Side-chain changes in a nanobody against a probable Fe(2+)-trafficking protein

The target, a probable Fe(2+)-trafficking protein from Pseudomonadota: MSRTIFCTFLQREADGQDFQLYPGELGKRIYNEISKEAWAQWQHKQTMLINEKKLSMMNPEHRKLLEQEMVQFLFEGKDVHIEGYTPPEKQ

The starting binder, a nanobody (VHH): QVQLVESGGGLVQSGDSLRLSCTASGRTSDILATGWYRQAPGKRRELVADIDRGGRTNYADSVKGRFTISRDNTKDTVYLQMNSLKPEDTAVYYCNAILAANLEEYWGKGTQVTVSS

Folding the sequences together gives this model.
Amino acid sequence: MSRTIFCTFLQREADGQDFQLYPGELGKRIYNEISKEAWAQWQHKQTMLINEKKLSMMNPEHRKLLEQEMVQFLFEGKDVHIEGYTPPEKQ
Amino acid sequence: QVQLVESGGGLVQSGDSLRLSCTASGRTSDILATGWYRQAPGKRRELVADIDRGGRTNYADSVKGRFTISRDNTKDTVYLQMNSLKPEDTAVYYCNAILAANLEEYWGKGTQVTVSS
């Protein structure tokens, strides 16, 4: 049976994650507030960031940068968009 | 939330080849990158090679041209092909993985590679 949560990212009810994947208090917040759908969008953004910034996952400083980007994306609205959507200011 | 098991280590002579395998189980679809590290007695663990989800590879200078990292996603296995082995390559070789969901490191228990002259 799936969990329904209010997803802070989507600002609506959606299916929550099956269990807490990310550790600590941030992980608890993600488990309670971020849906599977929102998480999938972060996973796509994470891949883009790794490629754009040429990040090495074996570098702990690069992993720290990704965590900072995750918080900004999921909870602070940075670079949020519907896939394929270009914000009006880029016209 | 992944388990990593290394295999393929052993005792070989200088100039020989070995292929190490790192097989993952658990949340394997969440792996962002897999790497091989090695540690000789009395030395710090060093990164040897890594491969990311997109297939981008990186090698330590000491192994470039001799070692090749590759991945078989159908078997959830990453390989380290080690050619032209030298006594200096003697070490315990560890597999490491980074998961996308938590950005944490997961480690195998290691496999011994010993290269005699």

The site combined target helices, carrying Q46, I50, R63, L66 and E67, with loop residues between F19 and P23 and from K54 to M58. In the starting design, L32 and A33 of the binder's CDR1 lay against target M57, while framework Y37 and L47 and CDR2 residue D50 met target M58. CDR3 reached both methionines through I98, hydrogen-bonded to target Q46 through the backbone of A100, and formed a salt bridge from E105 to target R63.

Numbering is sequential along each chain and follows no antibody scheme. All structures and shifts in binding came from computation, with none measured in the laboratory.

The first variant changed L to Y at position 32, in CDR1, and ranked far lower than the starting design. The leucine had rested against target I50 and M57, two nonpolar side chains well matched to its own. With tyrosine, the model could not place the binder reliably. The larger ring and its hydroxyl may have fitted poorly there, and L32 stayed.

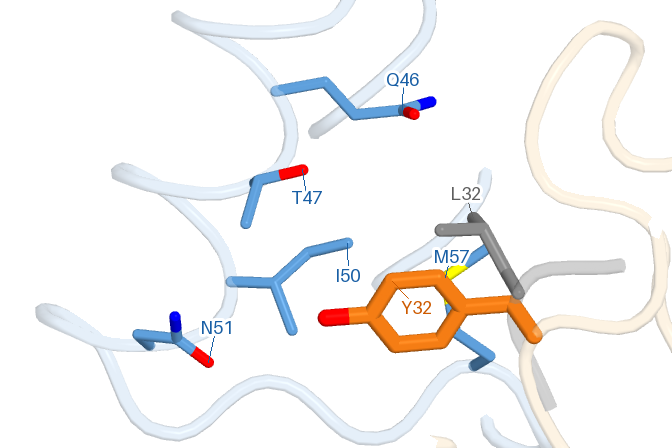
L to Y at binder position 32, with the old side chain in gray, the new one in orange and target residues, including I50 and M57, in blue. Each close-up shows one of several predicted models, with close polar atoms joined by dashes; the text follows the consensus of the predictions, so the two can differ.

Changing I to V at position 98, in CDR3, was expected to help. Both side chains touched target M57, M58 and R63, so the contacts alone did not explain the gain. Valine keeps the branched, nonpolar character of isoleucine with one carbon fewer, and perhaps sat more easily among those long side chains. This variant became the working design.

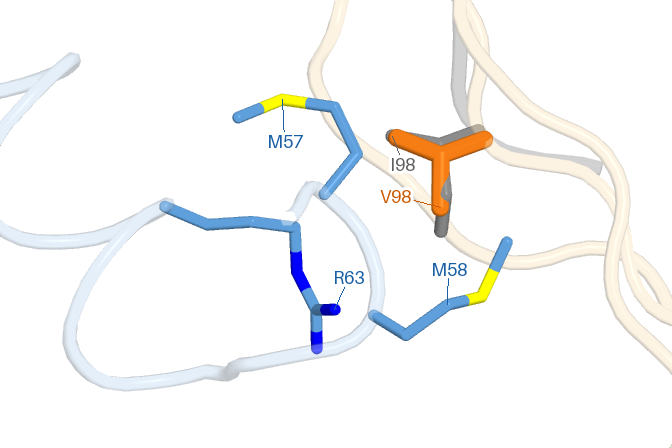
I to V at binder position 98, beside target M57, M58 and R63.

A variant combining A to R at position 33, in CDR1, with V to I at position 98 was far less likely to bind, by the model. Binder A33 had lain against target M57, and V98 against target M57, M58 and R63, but now no dependable complex emerged. Because the starting design had docked with isoleucine at 98, arginine was the likelier cause, a long charged group replacing a methyl beside a methionine. Neither change was kept.

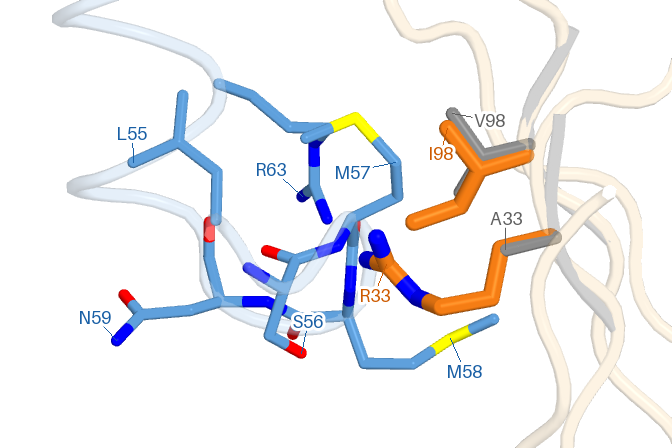
V to I at binder position 98 and A to R at 33, laid onto the earlier design's pose near target M57, M58 and R63.

Next came T to S at position 34, in CDR1, with A to P at position 101, in CDR3, and the pair ranked far lower than the working design. Position 34 only grazed target M58 in either form. Alanine 101 had brushed target L21, Y22, W39 and Q43, whereas proline settled against W39 and made a backbone hydrogen bond to target Q46. Binder A100 lost its own bond to Q46, and binder L103 gained contact with target R63. Proline restricts the backbone and may have bent the loop unfavorably, though its effect was not separated from that of the serine.

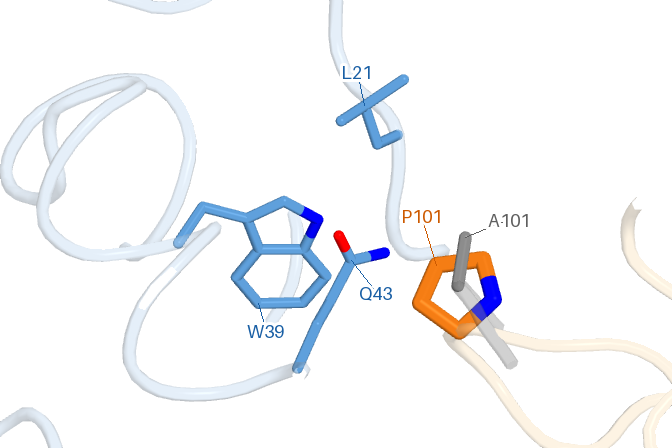
A to P at binder position 101, with target L21, W39 and Q43.

Changing L to M at position 32 together with N to R at position 96, in CDR3, was expected to hurt greatly. Binder L32 had contacted target I50 and M57, and binder N96 had contacted target M58. The variant's placement was too uncertain to read new contacts from. A bulky, charged arginine beside M58 was a plausible problem, but so was the loss of leucine's branched shape. Both changes were dropped.

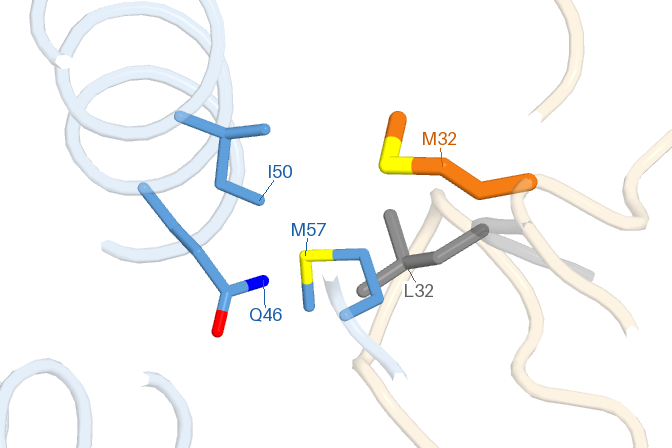
L to M at binder position 32, near target Q46, I50 and M57.

With D to Q at position 52, in CDR2, and A to S at position 101, the binder ranked higher. The aspartate had made no lasting contact, but the longer, neutral glutamine lay against target S56 and hydrogen-bonded to the backbone of target M57. Serine 101 touched target L21. Elsewhere, binder L32 gained contact with target Q46, binder D50 bonded to target S56, and binder R56 bonded to the backbone of target I50. Glutamine's reach offered a reasonable explanation, although neither change was tried alone. Both entered the working design.

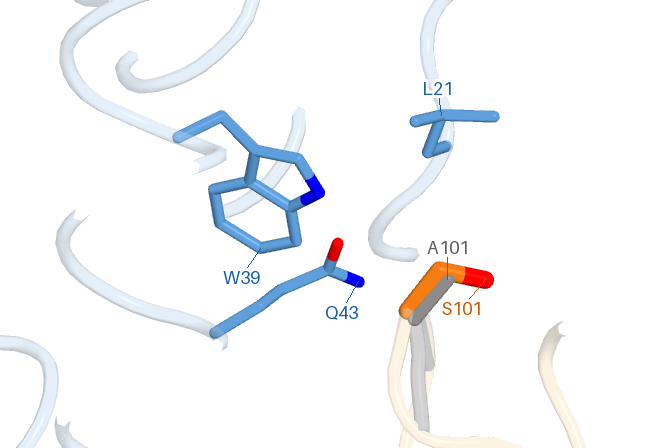
A to S at binder position 101, with target L21, W39 and Q43.

Changing L to Y at position 103, in CDR3, made binding less likely, by the model. Leucine had contacted target Y22, L66 and E67. Tyrosine kept Y22 but traded the other two for target Q46, M57 and R63, with a hydrogen bond to Q46. Although binder Q52 gained contact with target I50, binder A100 and R56 lost their bonds to target Q46 and I50, respectively, and binder N96 left target M58. The ring seemed to make its new contacts at the expense of its neighbors, and leucine was retained.

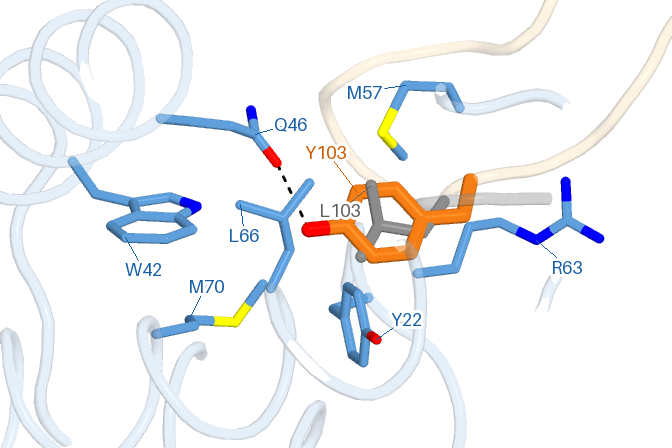
L to Y at binder position 103, among target Y22, Q46, M57, R63 and L66.

A variant carrying R to E at position 27, in CDR1, and N to L at position 58, in CDR2, ranked about level with the working design. Arginine 27 had only skimmed target L21, and glutamate found no stable partner. Binder position 58 stayed at the fringe of target S56. Such marginal contacts probably explained why a charge reversal and a polar-to-nonpolar swap together mattered so little. Neither was carried forward.

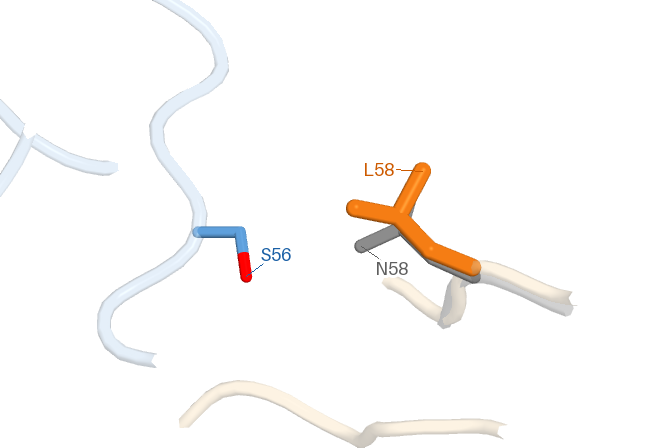
N to L at binder position 58, beside target S56.

The change of G to D at position 54, in CDR2, was expected to help. Aspartate, like glycine, made only glancing contact with target N51, and the differences lay elsewhere. Binder R56 exchanged its bond to the backbone of target I50 for one to that of target K54, and binder E104 met target P23. Binder L32 lost contact with target Q46, and binder D50 lost its bond to target S56. Replacing a flexible glycine may have steadied CDR2, but this mixed exchange gave no clear cause. The working design took on D54.

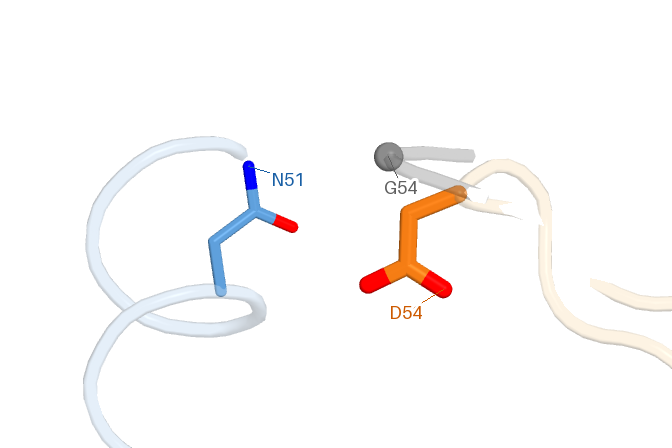
G to D at binder position 54, next to target N51.

A variant with L to A at position 103 ranked far lower. Leucine had spanned target Y22 and L66, while alanine touched only target P23. Binder N102 gained a hydrogen bond to Y22, but binder N96 and E104 lost their contacts with target M58 and P23. Taken with the tyrosine result, this suggested a nonpolar patch suited to a medium aliphatic side chain, with alanine too short and tyrosine a poor match in shape. L103 remained.

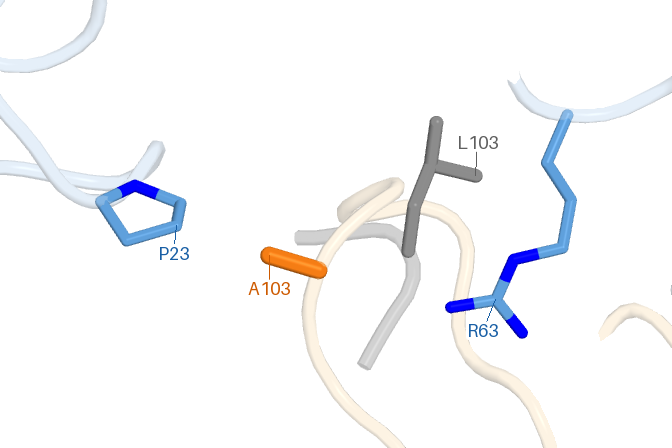
L to A at binder position 103, with the old binder laid onto the new pose near target P23 and R63.

After a change of S to G at position 101, the model found binding much less likely. In the working design, serine had only lightly touched target L21, Y22, W39 and Q43. Glycine bonded through its backbone to target Q46 while binder A100 lost that bond, just as in the proline variant. Binder L103 also shifted from target Y22 to R63, and binder N96 lost target M58. Glycine loosens a backbone and proline constrains it, yet both may have disturbed a loop shape that alanine and serine supported. Serine stayed.

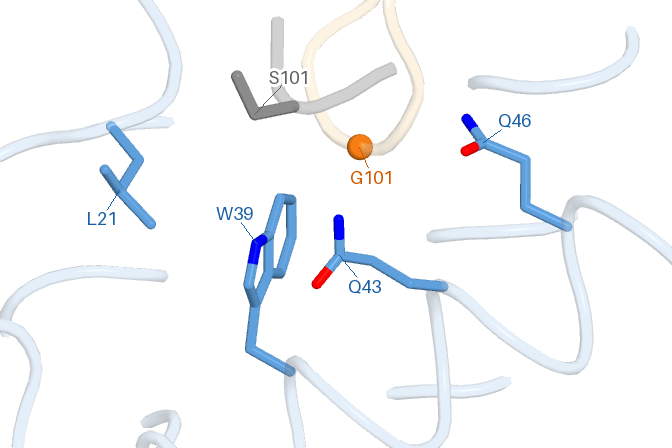
S to G at binder position 101, with target L21, W39, Q43 and Q46.

Pairing A to I at position 33 with R to W at position 56, in CDR2, was expected to hurt severely. Binder A33 had sat against target M57, while binder R56 had lain along target K54 and hydrogen-bonded to the backbones of K54 and L55. The model gave no trustworthy arrangement for this variant. Crowding at 33 and the loss of arginine's bonds could each have contributed, and the pair was discarded.

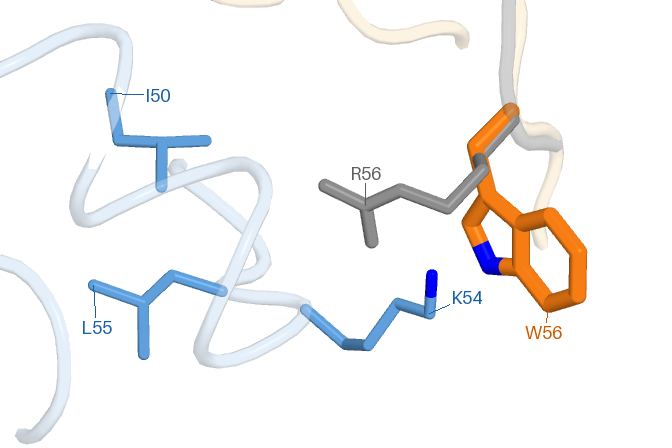
R to W at binder position 56, laid onto the earlier design's pose beside target I50, K54 and L55.

Changing R to P at position 56 gave a variant that ranked lower. Proline has neither the reach nor the hydrogen-bond donors of arginine, and it gave up target K54 and L55 for a faint contact with target N51. Binder Q52 lost its contact with target S56 but bonded to the backbone of target L55, binder D54 bonded to N51, and binder Y37 met target M58. These gains apparently did not replace what arginine had supplied, and R56 was kept.

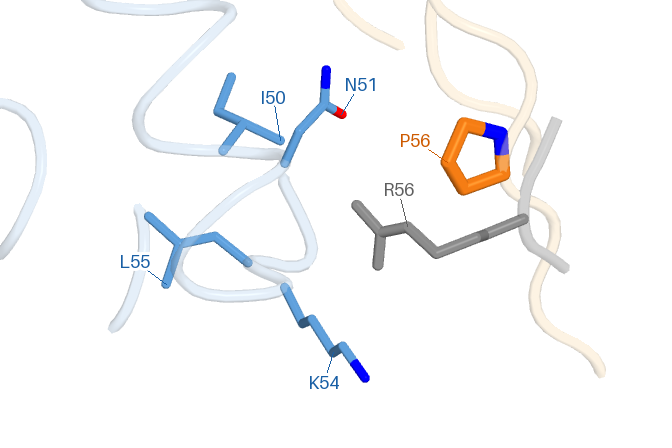
R to P at binder position 56, near target I50, N51, K54 and L55.

The combination of D to Y at position 54 and R to I at position 56 was less likely to bind, by the model. Tyrosine reached target T47, where aspartate had merely grazed target N51. Isoleucine, whose side chain cannot hydrogen-bond, lost the hold on target K54 and L55 and only brushed N51. Again binder Y37 gained target M58 and binder Q52 lost target S56. The missing arginine was a likely cause, but the tyrosine's own effect remained unknown. Neither change was adopted.

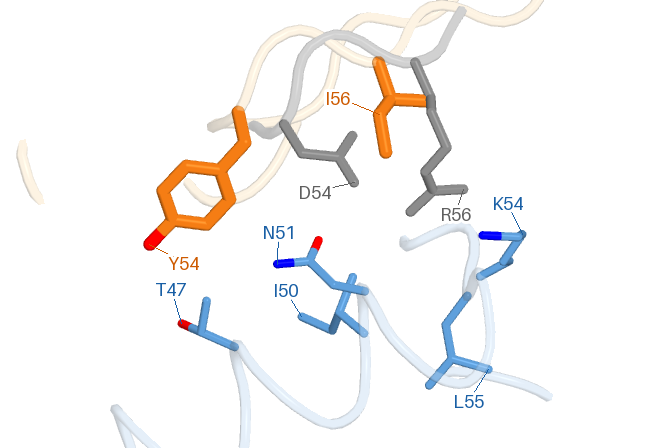
R to I at binder position 56 and D to Y at 54, with target T47, N51, K54 and L55.

A variant with T to V at position 34 and D to L at position 50, in CDR2, ranked lower. Valine stayed as marginal to target M58 as threonine had been, and leucine lay against M58 as aspartate had. Binder Q52 gained a bond to the backbone of target L55 and lost contact with target S56. Making both positions nonpolar thus brought no predicted benefit, even beside a methionine, and the contacts did not show which change was responsible. The working design stood.

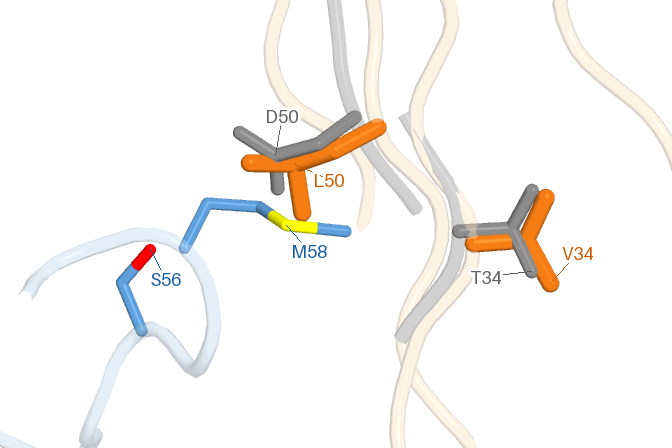
D to L at binder position 50 and T to V at 34, beside target S56 and M58.

On its own, R to W at position 56 was expected to hurt greatly. Tryptophan made no persistent contact with the target, so nothing replaced arginine's bonds to target K54 and L55. This change was therefore enough for a large drop without isoleucine at 33, and it agreed with the other replacements in pointing to a need for a long hydrogen-bond donor here. It was not kept.

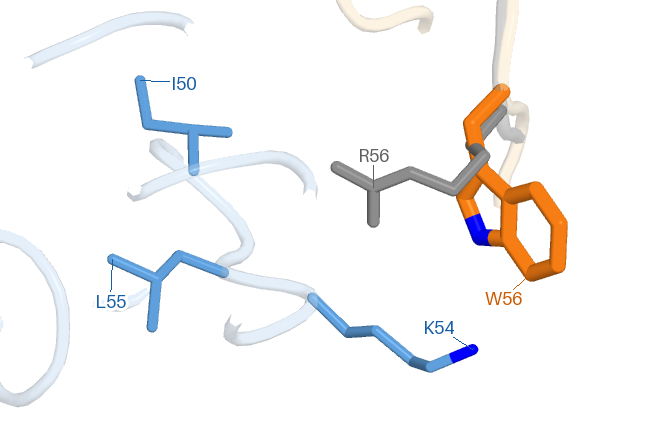
R to W at binder position 56, near target I50, K54 and L55.

The best design overall carried D to Q at position 52, G to D at 54, I to V at 98 and A to S at 101. It ranked far higher than the start, and its interface was predicted with confidence.

Its sequence: QVQLVESGGGLVQSGDSLRLSCTASGRTSDILATGWYRQAPGKRRELVADIQRDGRTNYADSVKGRFTISRDNTKDTVYLQMNSLKPEDTAVYYCNAVLASNLEEYWGKGTQVTVSS

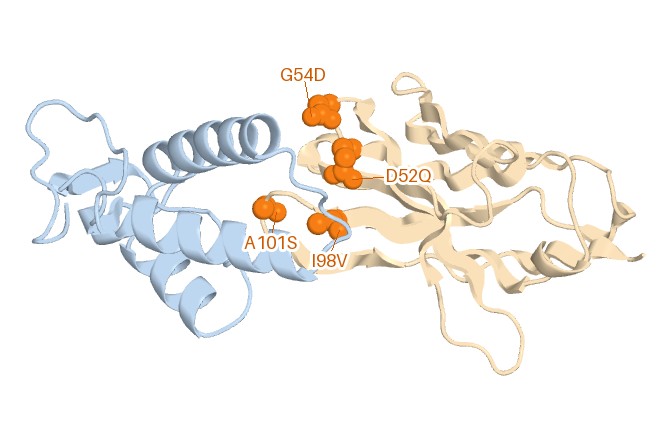
The whole final complex, with the target in pale blue, the binder in pale orange and the side chains that differ from the start as orange spheres.

The predictions favored a close fit of modest side chains around target M57 and M58, supplied by binder L32, A33, L47, D50, N96 and V98. Valine was preferred to isoleucine at 98. Every variant with a longer or bulkier residue at 32, 33 or 96 ranked far lower, though only tyrosine at 32 was tried alone. Along the backbone of that same target loop, the predictions favored long polar side chains in CDR2: arginine at 56 bonding to target K54 and L55, and glutamine at 52, which arrived with serine at 101, bonding to target M57. Aspartate was preferred to glycine at binder position 54, despite little direct contact.

In CDR3, the predictions favored leucine at 103 against target Y22 and L66, and serine or alanine at 101 with the backbone bond from binder A100 to target Q46 intact. The salt bridge from binder E105 to target R63 was present at both start and finish but was never tested. They weighed against crowding the two methionines, replacing R56, putting glycine or probably proline at 101, using alanine or tyrosine at 103, and making 34 and 50 nonpolar together. Binder positions 27 and 58, at the edge of the interface, appeared to leave the most freedom.